# Side-chain changes in a minibinder against an aphid DUF4806 protein

The target was a DUF4806 domain-containing protein from aphids of the subfamily Aphidinae, and the sequence used may be one domain of it. The binder was a 63-residue miniprotein with three helices.

Target sequence: MQEKMYEKLCDHTTSVNTGEDMFENVLMCIDNDECLNEMEEKLVSDMSHRKKVIKELARLRGQTLSETVRKIMQALFTDDLLTKYSYIGFKGKKNFSTLQICSIIFESIRQMKPFSAVPNVEVEKPLKNWMAQASNRIKKTVEKKVLTSDTNSI

Starting design: NEDDEELDFEEMADLMSPLLNKLSYDDEDKAFEIIGNEPLTKKEFKKKYKKAIKKFEKKLLAQ

Backbone model:
């Protein structure tokens, strides 16, 4: 049971590649809806795991709120997954704001001393911005590969 | 007529791509602050987008 879910929650290859970096790295990049649903269910049912995720995200503090939100979002989600969501679920996209992991992001930021009194609306802004640019970041990566490939091939 | 059509946040983000592609992530958030989070008509967006371009003009010239 644990070996399959353990590989989703902890990338042993990544840990080996970084050496002694993160032997307890439980943050995994969530890249599909099935993985997100499993995370959501565990966050509801396992309060110990929930607290551990909050603690790990709180370690991702940057110098600014915007940088902090960006670091957290980059650690948690691929852009491919994020293109399926909007903050409130507009135009057929899934609602990010109702997810347990969204609540945990806010909880983690509140544990960071510089940001403990920041209103939720100020956290929502960089979240919305990062999500709204997910499609553009994917497009930028594809365009860069196409230009490099075309130049080398032709 | 078309200038009175509202753009939602994701539509505005797509239209901002030429500017945002030239900025750091921190400056992207500052550009979004100029545009705001509320829906804008195309006319209102064009005005705010011009303001954003002007704010970052020096960084754009350095590229």
């Amino acid at each position: 049971m644990q070996e399959k879910m353990y590989e989703k929650l902890c990338d042993h290859t990544t840990s080996v590649n970084t050496g002694e970096d993160m032997f307890e790295n439980v943050l995994m990049c969530i890249d599909n809806d099935e993985c997100l649903n499993e995370m959501e269910e565990k966050l509801v049912s396992d309060m110990s795991h929930r607290k551990k995720v909050i603690k790990e995200l709180a370690r991702l503090r940057g110098q600014t709120l915007s940088e902090t939100v960006r670091k957290i979002m980059q650690a948690l989600f691929t852009d491919d997954l994020l293109t399926k969501y909007s903050y409130i679920g507009f135009k057929g996209k899934k609602n990010f704001s109702t997810l347990q992991i969204c609540s945990i992001i806010f909880e983690s930021i509140r544990q960071m001393k510089p940001f403990s009194a920041v209103p939720n609306v100020e956290v929502e802004k960089p979240l919305k911005n990062w999500m709204a640019q997910a499609s553009n970041r994917i497009k930028k990566t594809v365009e860069k590969k196409v230009l490099t490939s075309d130049t080398n091939s032709i | 007529n078309e200038d009175d059509e509202e753009l939602d946040f994701e539509e505005m983000a797509d239209l901002m791509s030429p500017l945002l592609n030239k900025l750091s992530y921190d400056d992207e958030d500052k550009a979004f602050e100029i545009i705001g989070n509320e829906p804008l008509t195309k006319k209102e967006f064009k005005k705010k987008y011009k303001k954003a371009i002007k704010k970052f003009e020096k960084k754009l010239l350095a590229q």

All structures and outcomes here were computed, with a predicted interface standing in for any laboratory measurement.

The starting design lay against the target with its first two helices. At one end, binder Asp8, Glu10 and Glu11 formed salt bridges with Lys91 or Lys93 in a target loop. Along helix 1, binder Phe9 rested on target Lys128, Asn129 and Ala132, while binder Ala13, Ser17, Leu20 and Asn21 followed the target's helical surface past Gln133, Asn136 and Lys140.

From helix 2, binder Tyr25 lay against target Arg70, Trp130 and Arg137, and binder Asp26 paired with that same Arg70. Binder Asp29 made hydrogen bonds to target Ser66 and Asn129, and binder Phe32 covered target Asn129 and Gln133.

A script chose the changes, all of them in the binder. Each mutant was built on the running best, initially the starting design, and compared with it.

Mutant 1. Changing Ile53 to Tyr left predicted affinity about level. This position lay in helix 3, and neither the branched aliphatic side chain nor the larger aromatic one kept up any contact with the target. The change was not carried forward.

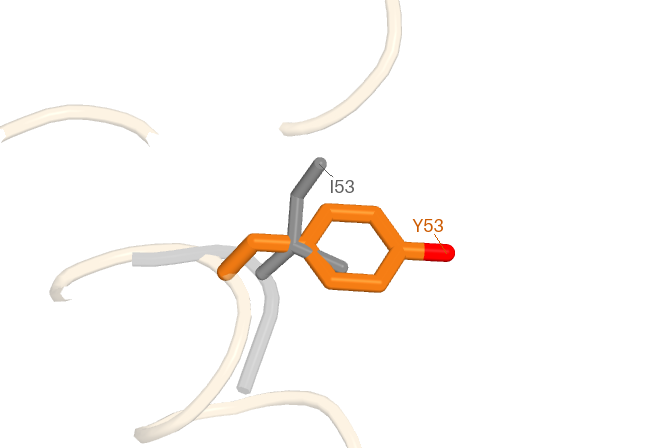
Binder Ile53 to Tyr, with the old side chain in gray and the new one in orange; target residues, blue in the close-ups, are too distant to appear here. In every panel, a dashed line is a polar contact in that particular model; the discussion ignores those that don't recur across predictions.

Mutant 2. Glu6 to Val, Leu19 to Met and Asn37 to Tyr were made together, and predicted affinity rose. Positions 6 and 19 had no lasting target contact before or after. In the loop following helix 2, Asn37 had only grazed target Lys125 and Asn129, whereas Tyr37 packed against both and hydrogen-bonded to Asn129. Elsewhere, binder Ser17 settled against target Asn136, while binder Ala13 lost its backbone hydrogen bond to target Gln133 and binder Asp29 its packing on target Ser66. Tyrosine, with a broad ring and a polar tip, seemed the likeliest source of the gain, though it was not introduced alone. All three changes entered the running best.

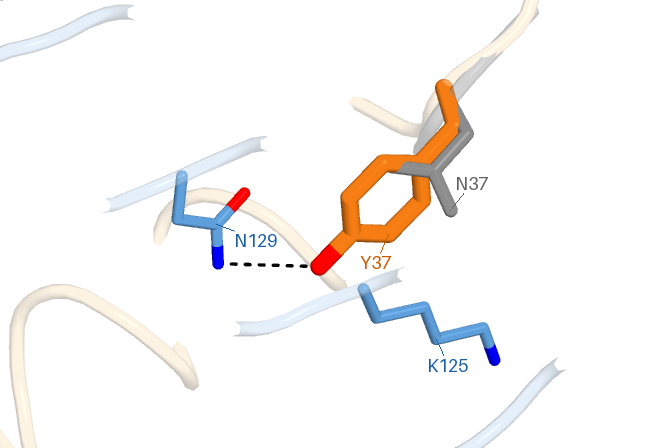
Binder Asn37 to Tyr, beside target Lys125 and Asn129.

Mutant 3. Phe9 to Met with Glu11 to Leu scored far below the running best. At the start of helix 1, Phe9 had spread its ring over target Lys128, Asn129 and Ala132, and Glu11 had paired with target Lys91. The mutant could not be placed reliably on the target, so its new contacts were unknown. Methionine lacks a flat, rigid face and leucine has no charge, and either loss could have mattered.

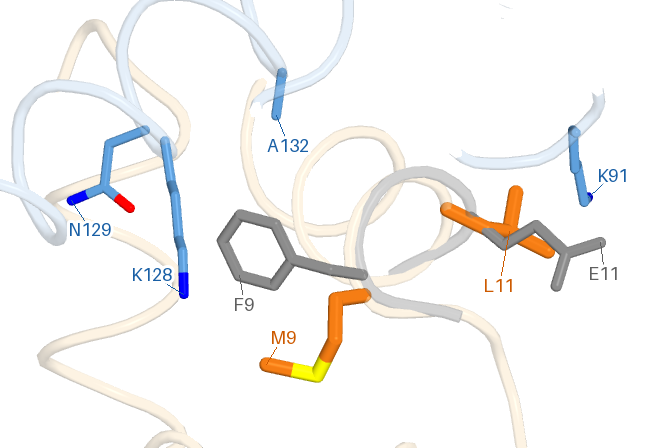
Binder Phe9 to Met and Glu11 to Leu, laid onto the earlier design's pose, with target Lys91, Lys128, Asn129 and Ala132.

Mutant 4. With Glu33 to Leu alone, predicted affinity fell steeply. In the running best, this helix 2 glutamate formed a salt bridge with target Lys125. Leucine offered similar bulk without the charge, and no dependable bound arrangement emerged. The result suggested that the target lysine needed an acidic partner more than a hydrophobic neighbour.

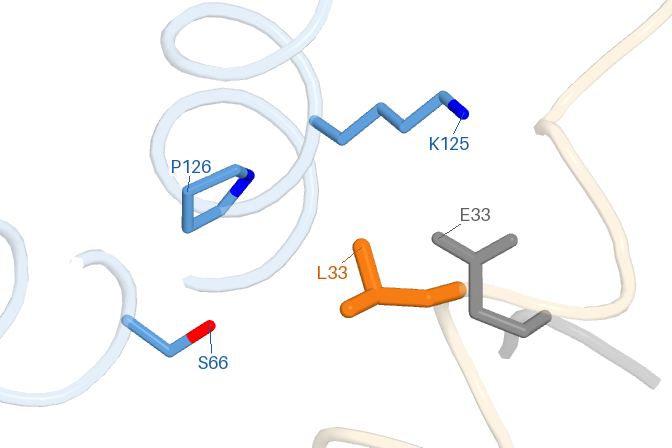
Binder Glu33 to Leu, near target Ser66, Lys125 and Pro126.

Mutant 5. Combining Leu20 to Val, Tyr25 to Lys and Asp29 to Asn gave a much poorer predicted binder. Leu20 had leaned on target Gln133, and Tyr25 on target Arg70 and Trp130. Asp29 had hydrogen-bonded to target Ser66 and Asn129 and, at this stage, also paired with target Arg70. The mutant's placement was uncertain. Adding a positive charge and removing a negative one beside an arginine was plausibly unfavorable, but this could not be separated from the lost ring or the shorter side chain at position 20.

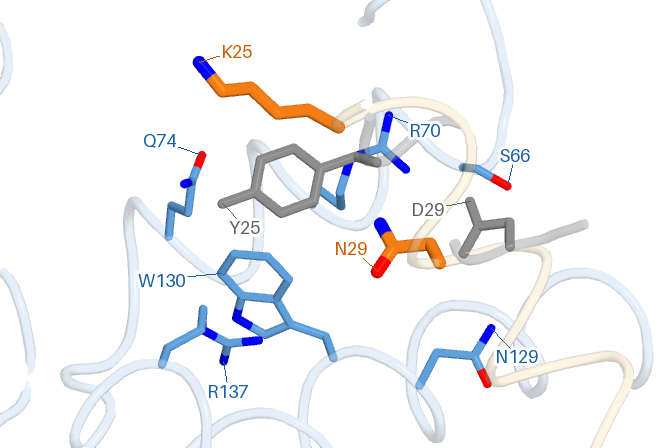
Binder Tyr25 to Lys and Asp29 to Asn, overlaid on the earlier pose, with target Ser66, Arg70, Asn129, Trp130 and Arg137.

Mutant 6. Asp8 to Gln and Asp26 to Trp were together predicted to impair binding severely. Asp8, in the loop before helix 1, had formed a salt bridge with target Lys91, and Asp26 in helix 2 had done the same with target Arg70. Neither replacement could supply that charge, and the prediction settled on no clear binding mode. How the cost divided between the changes remained open.

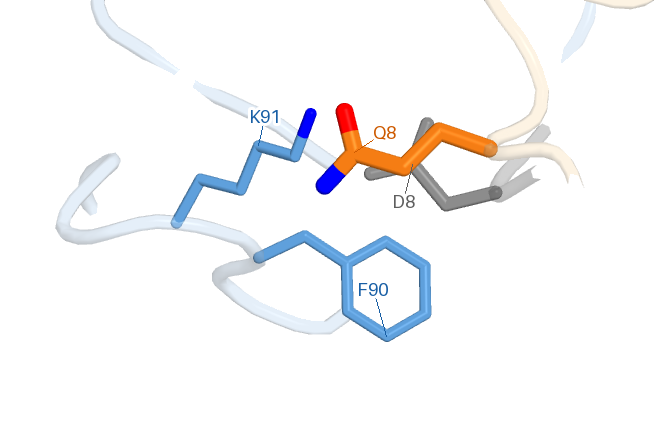
Binder Asp8 to Gln, placed on the earlier pose, next to target Phe90 and Lys91.

Mutant 7. Asp26 to Ser, made by itself, scored far below the running best. Serine is small and polar, but it cannot reproduce a salt bridge to target Arg70, and the modelled complex was unreliable. Since a small neutral residue fared badly here, as had the mutant with bulky tryptophan, the missing negative charge was the simplest explanation that fitted both.

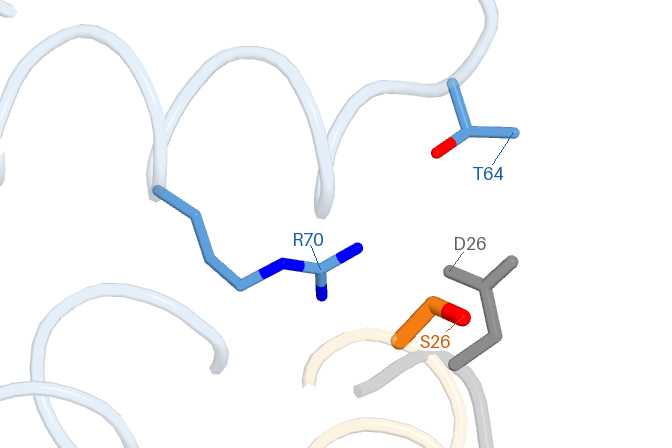
Binder Asp26 to Ser, superimposed on the earlier pose, with target Thr64 and Arg70.

Mutant 8. When Ser17 to Glu, Tyr25 to Asn and Tyr37 to Asp were combined, predicted affinity fell sharply. Ser17 had sat against target Asn136, Tyr25 against target Arg70 and Trp130, and Tyr37 against target Lys125 and Asn129. No trustworthy contacts could be read for the replacements. Exchanging both rings for short polar groups probably gave up packing surface, and glutamate may have fitted poorly where serine had been, but no single change could be blamed.

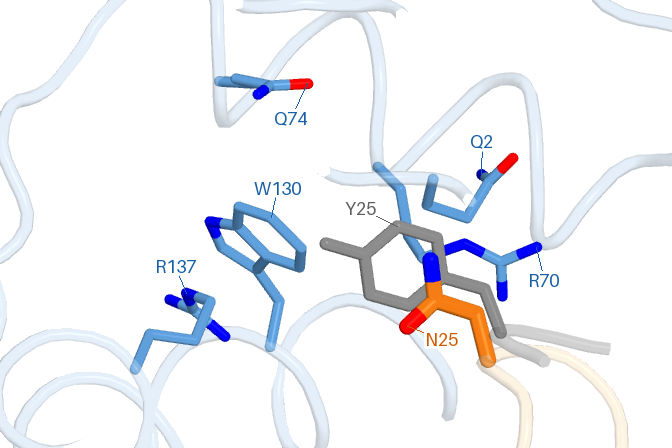
Binder Tyr25 to Asn, with target residues including Arg70, Gln74, Trp130 and Arg137.

Mutant 9. Met12 to Leu with Glu57 to Lys produced a far better predicted binder. Neither position 12 in helix 1 nor position 57 in helix 3 engaged the target steadily, before or after. Elsewhere, binder Ala13 regained its backbone hydrogen bond to target Gln133, and binder Glu33 now packed against target Lys125. These modest shifts did not explain so large a gain. An indirect effect on the binder's own fold was possible, from either change or both, and both were carried into the new running best.

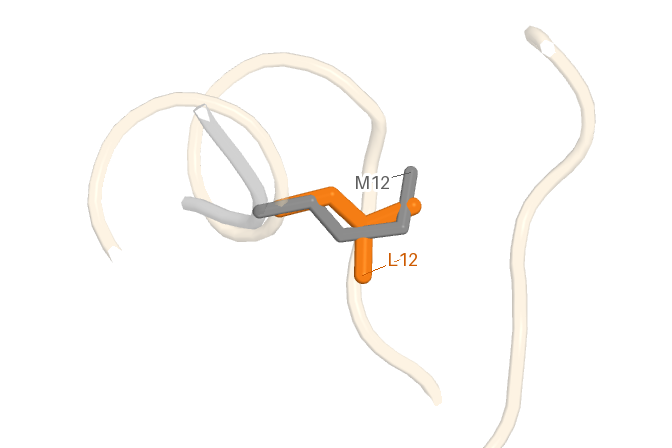
Binder Met12 to Leu, with no target residue near enough to be drawn.

Mutant 10. The set of Ala13 to Val, Glu28 to Arg and Asp29 to Ala was predicted to impair binding greatly. Ala13 had bonded through its backbone to target Gln133, which Glu28 only brushed. Asp29 had engaged target Ser66, Asn129 and Arg70. The mutant found no convincing position on the target. Alanine could not make the polar contacts of Asp29, branched valine may have crowded a close approach, and arginine added positive charge near a basic surface. Any of these could have contributed.

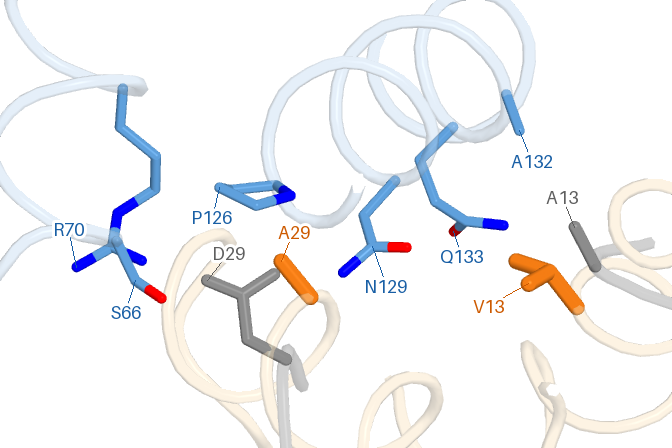
Binder Asp29 to Ala and Ala13 to Val, laid onto the earlier pose, with target Ser66, Arg70, Asn129, Ala132 and Gln133.

Mutant 11. Glu10 to Gln scored above the running best. In helix 1, Glu10 had touched target Ser86 and formed a salt bridge with target Lys93. Gln10 held on to Lys93 through a hydrogen bond, and it also packed on target Ala132 and hydrogen-bonded to its backbone. An amide can both donate and accept hydrogen bonds, whereas a carboxylate only accepts them, which may explain how glutamine linked the target's loop and helix. The gain came even though binder Asp29 lost its salt bridge to target Arg70. This mutant became the running best.

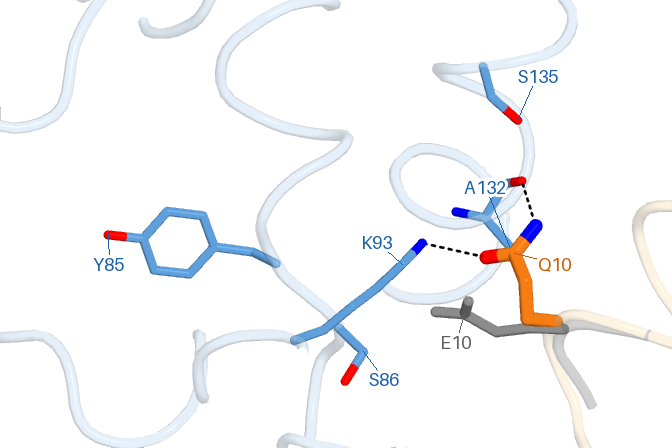
Binder Glu10 to Gln, among target Tyr85, Ser86, Lys93, Ala132 and Ser135.

Mutant 12. After Glu11 to Met and Tyr37 to Arg, predicted affinity fell a long way. Met11 gave up the salt bridge to target Lys91 and found no stable contact in return. Arg37 still hydrogen-bonded to target Asn129 and packed on target Lys125, but it brought a positive charge close to that lysine. Target Asn136 gained a hydrogen bond from binder Asp14 and lost the one from binder Asn21. Binder Asp8 also came away from target Phe90, and binder Tyr25 from target Arg137. Lost attraction at position 11 and new repulsion at position 37 were both reasonable explanations.

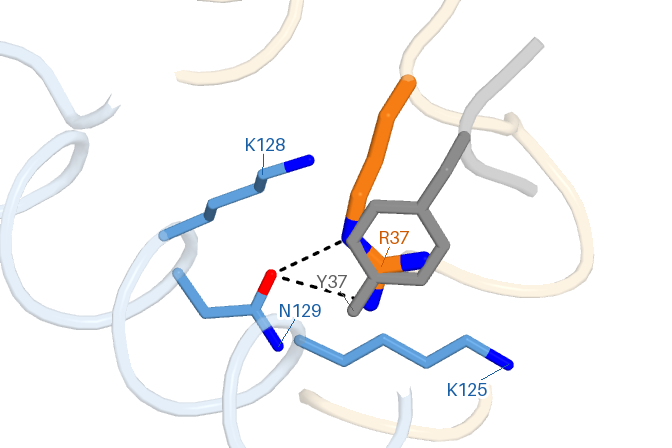
Binder Tyr37 to Arg, alongside target Lys125, Lys128 and Asn129.

Mutant 13. Phe9 to Glu, Glu11 to Gln and Tyr25 to Gln together made a far poorer predicted binder. The changes removed the ring lying on target Lys128, Asn129 and Ala132, the charge paired with target Lys91, and the ring against target Arg70, Trp130 and Arg137. The resulting complex was too uncertain to inspect. An acid at position 9 might have attracted target Lys128, but any such benefit evidently failed to offset the combined losses.

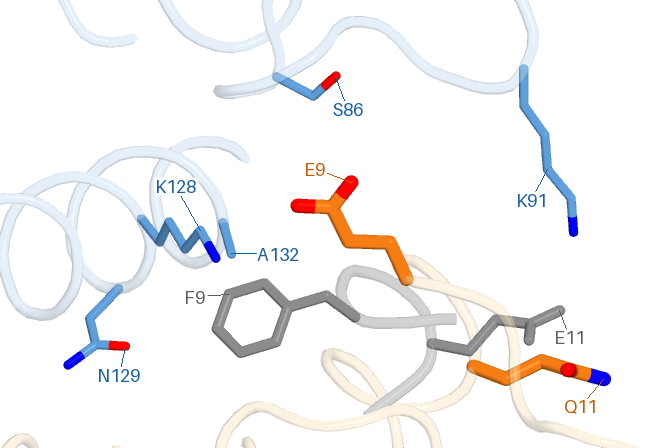
Binder Phe9 to Glu and Glu11 to Gln, overlaid on the earlier pose, with target Ser86, Lys91, Lys128, Asn129 and Ala132.

Mutant 14. A mutant carrying Phe9 to Glu, Asp14 to Asn and Ser17 to Gly, all in helix 1, scored far below the running best. Asp14 had only skimmed target Ala132 and Ser135, whereas Ser17 had hydrogen-bonded to target Gln133 and rested on target Asn136. The new interface could not be modelled with confidence. Glycine removed the serine side chain and may have loosened the helix. Loss of the Phe9 ring was another suspect, as in mutants 3 and 13, though none of these isolated it.

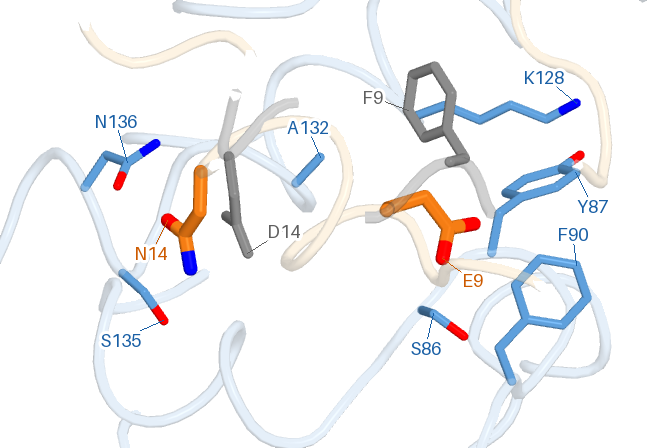
Binder Phe9 to Glu and Asp14 to Asn, with target residues including Phe90, Lys128, Ala132, Ser135 and Asn136.

Mutant 15. On its own, Tyr25 to Asp was predicted to impair binding heavily. From helix 2, the tyrosine had spanned target Arg70, Trp130 and Arg137. Aspartate reached only Arg70, packing against it and forming a salt bridge. Binder Asp29 also recovered its salt bridge to that arginine, while losing its packing on target Ser66. The added charge pairs apparently could not replace a broad ring lying against tryptophan and arginine side chains.

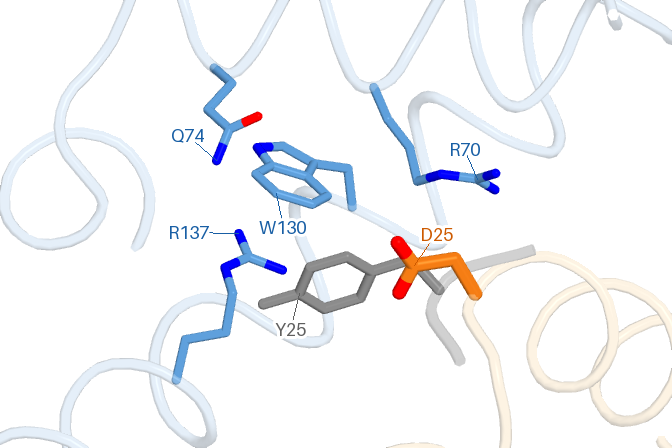
Binder Tyr25 to Asp, facing target Arg70, Gln74, Trp130 and Arg137.

Mutant 16. Asp14 to Leu was paired with Phe32 to Gln, and predicted affinity fell by a wide margin. Asp14 had been at the fringe of the interface, near target Ala132 and Ser135, while Phe32 in helix 2 had covered target Asn129 and Gln133. The mutant had no well-defined placement. Losing the ring seemed the likelier cause, since flat amide groups can pack well against an aromatic face, but an effect of the leucine could not be excluded.

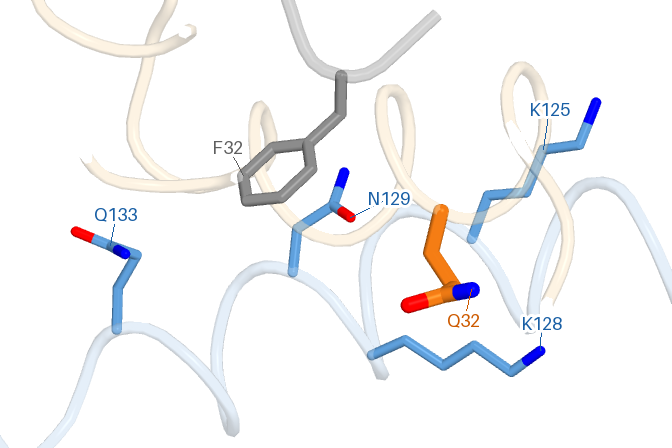
Binder Phe32 to Gln, placed on the earlier pose, with target Lys125, Lys128, Asn129 and Gln133.

Mutant 17. Tyr37 to Phe yielded a much poorer predicted binder. The ring in this loop still packed on target Lys125 and Asn129 and now touched target Lys128 too. Without the hydroxyl, however, the hydrogen bond to Asn129 disappeared, and binder Gln10 also lost its hydrogen bond to target Lys93. Because only the hydroxyl had been removed, the result implied that this site rewarded a polar tip in addition to aromatic packing.

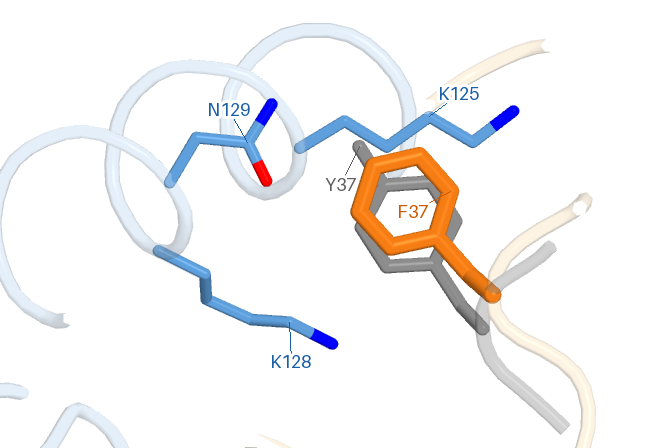
Binder Tyr37 to Phe, next to target Lys125, Lys128 and Asn129.

The best design overall was mutant 11, a far better predicted binder than the starting design, with a confidently modelled interface. It carried Glu6 to Val, Glu10 to Gln, Met12 to Leu, Leu19 to Met, Asn37 to Tyr and Glu57 to Lys.

Final design: NEDDEVLDFQELADLMSPMLNKLSYDDEDKAFEIIGYEPLTKKEFKKKYKKAIKKFKKKLLAQ

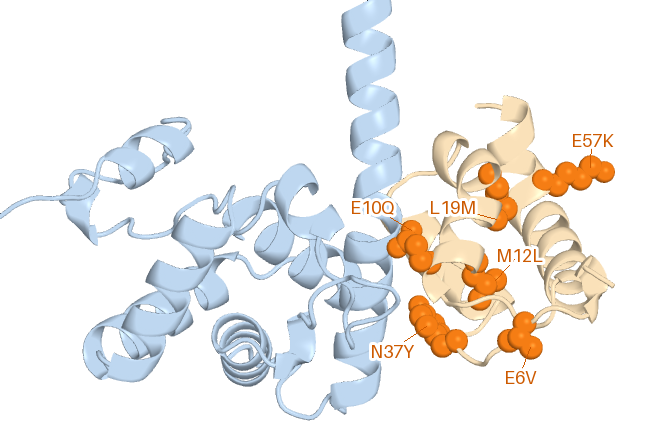
The whole final complex, with the target in pale blue, the binder in pale orange and the side chains that differ from the start as orange spheres.

Against this target, the predictions favored acidic side chains facing its basic residues. The clearest cases were binder Asp26 opposite target Arg70 and binder Glu33 opposite target Lys125. Combined changes also pointed to keeping binder Asp8 and Glu11 by target Lys91, and binder Asp29 by target Ser66 and Asn129. Binder position 10 was an exception, where neutral glutamine, reaching both target Lys93 and Ala132, was preferred to glutamate.

The predictions also favored aromatic rings along the target's helical face: binder Tyr25 against target Arg70, Trp130 and Arg137, and binder Tyr37, hydroxyl included, against target Lys125 and Asn129. Support for binder Phe9, Phe32 and Leu20, and for the small Ala13 and Ser17, came only from combined changes. Binder Leu12 and Lys57 were favored as a pair despite making no steady target contact.

The changes to avoid, by these predictions, were neutralizing binder position 26 or 33, trading the ring at 25 for a salt bridge, and removing the hydroxyl at 37. Less certainly, they also disfavored placing positive charge beside target Arg70 or Lys125.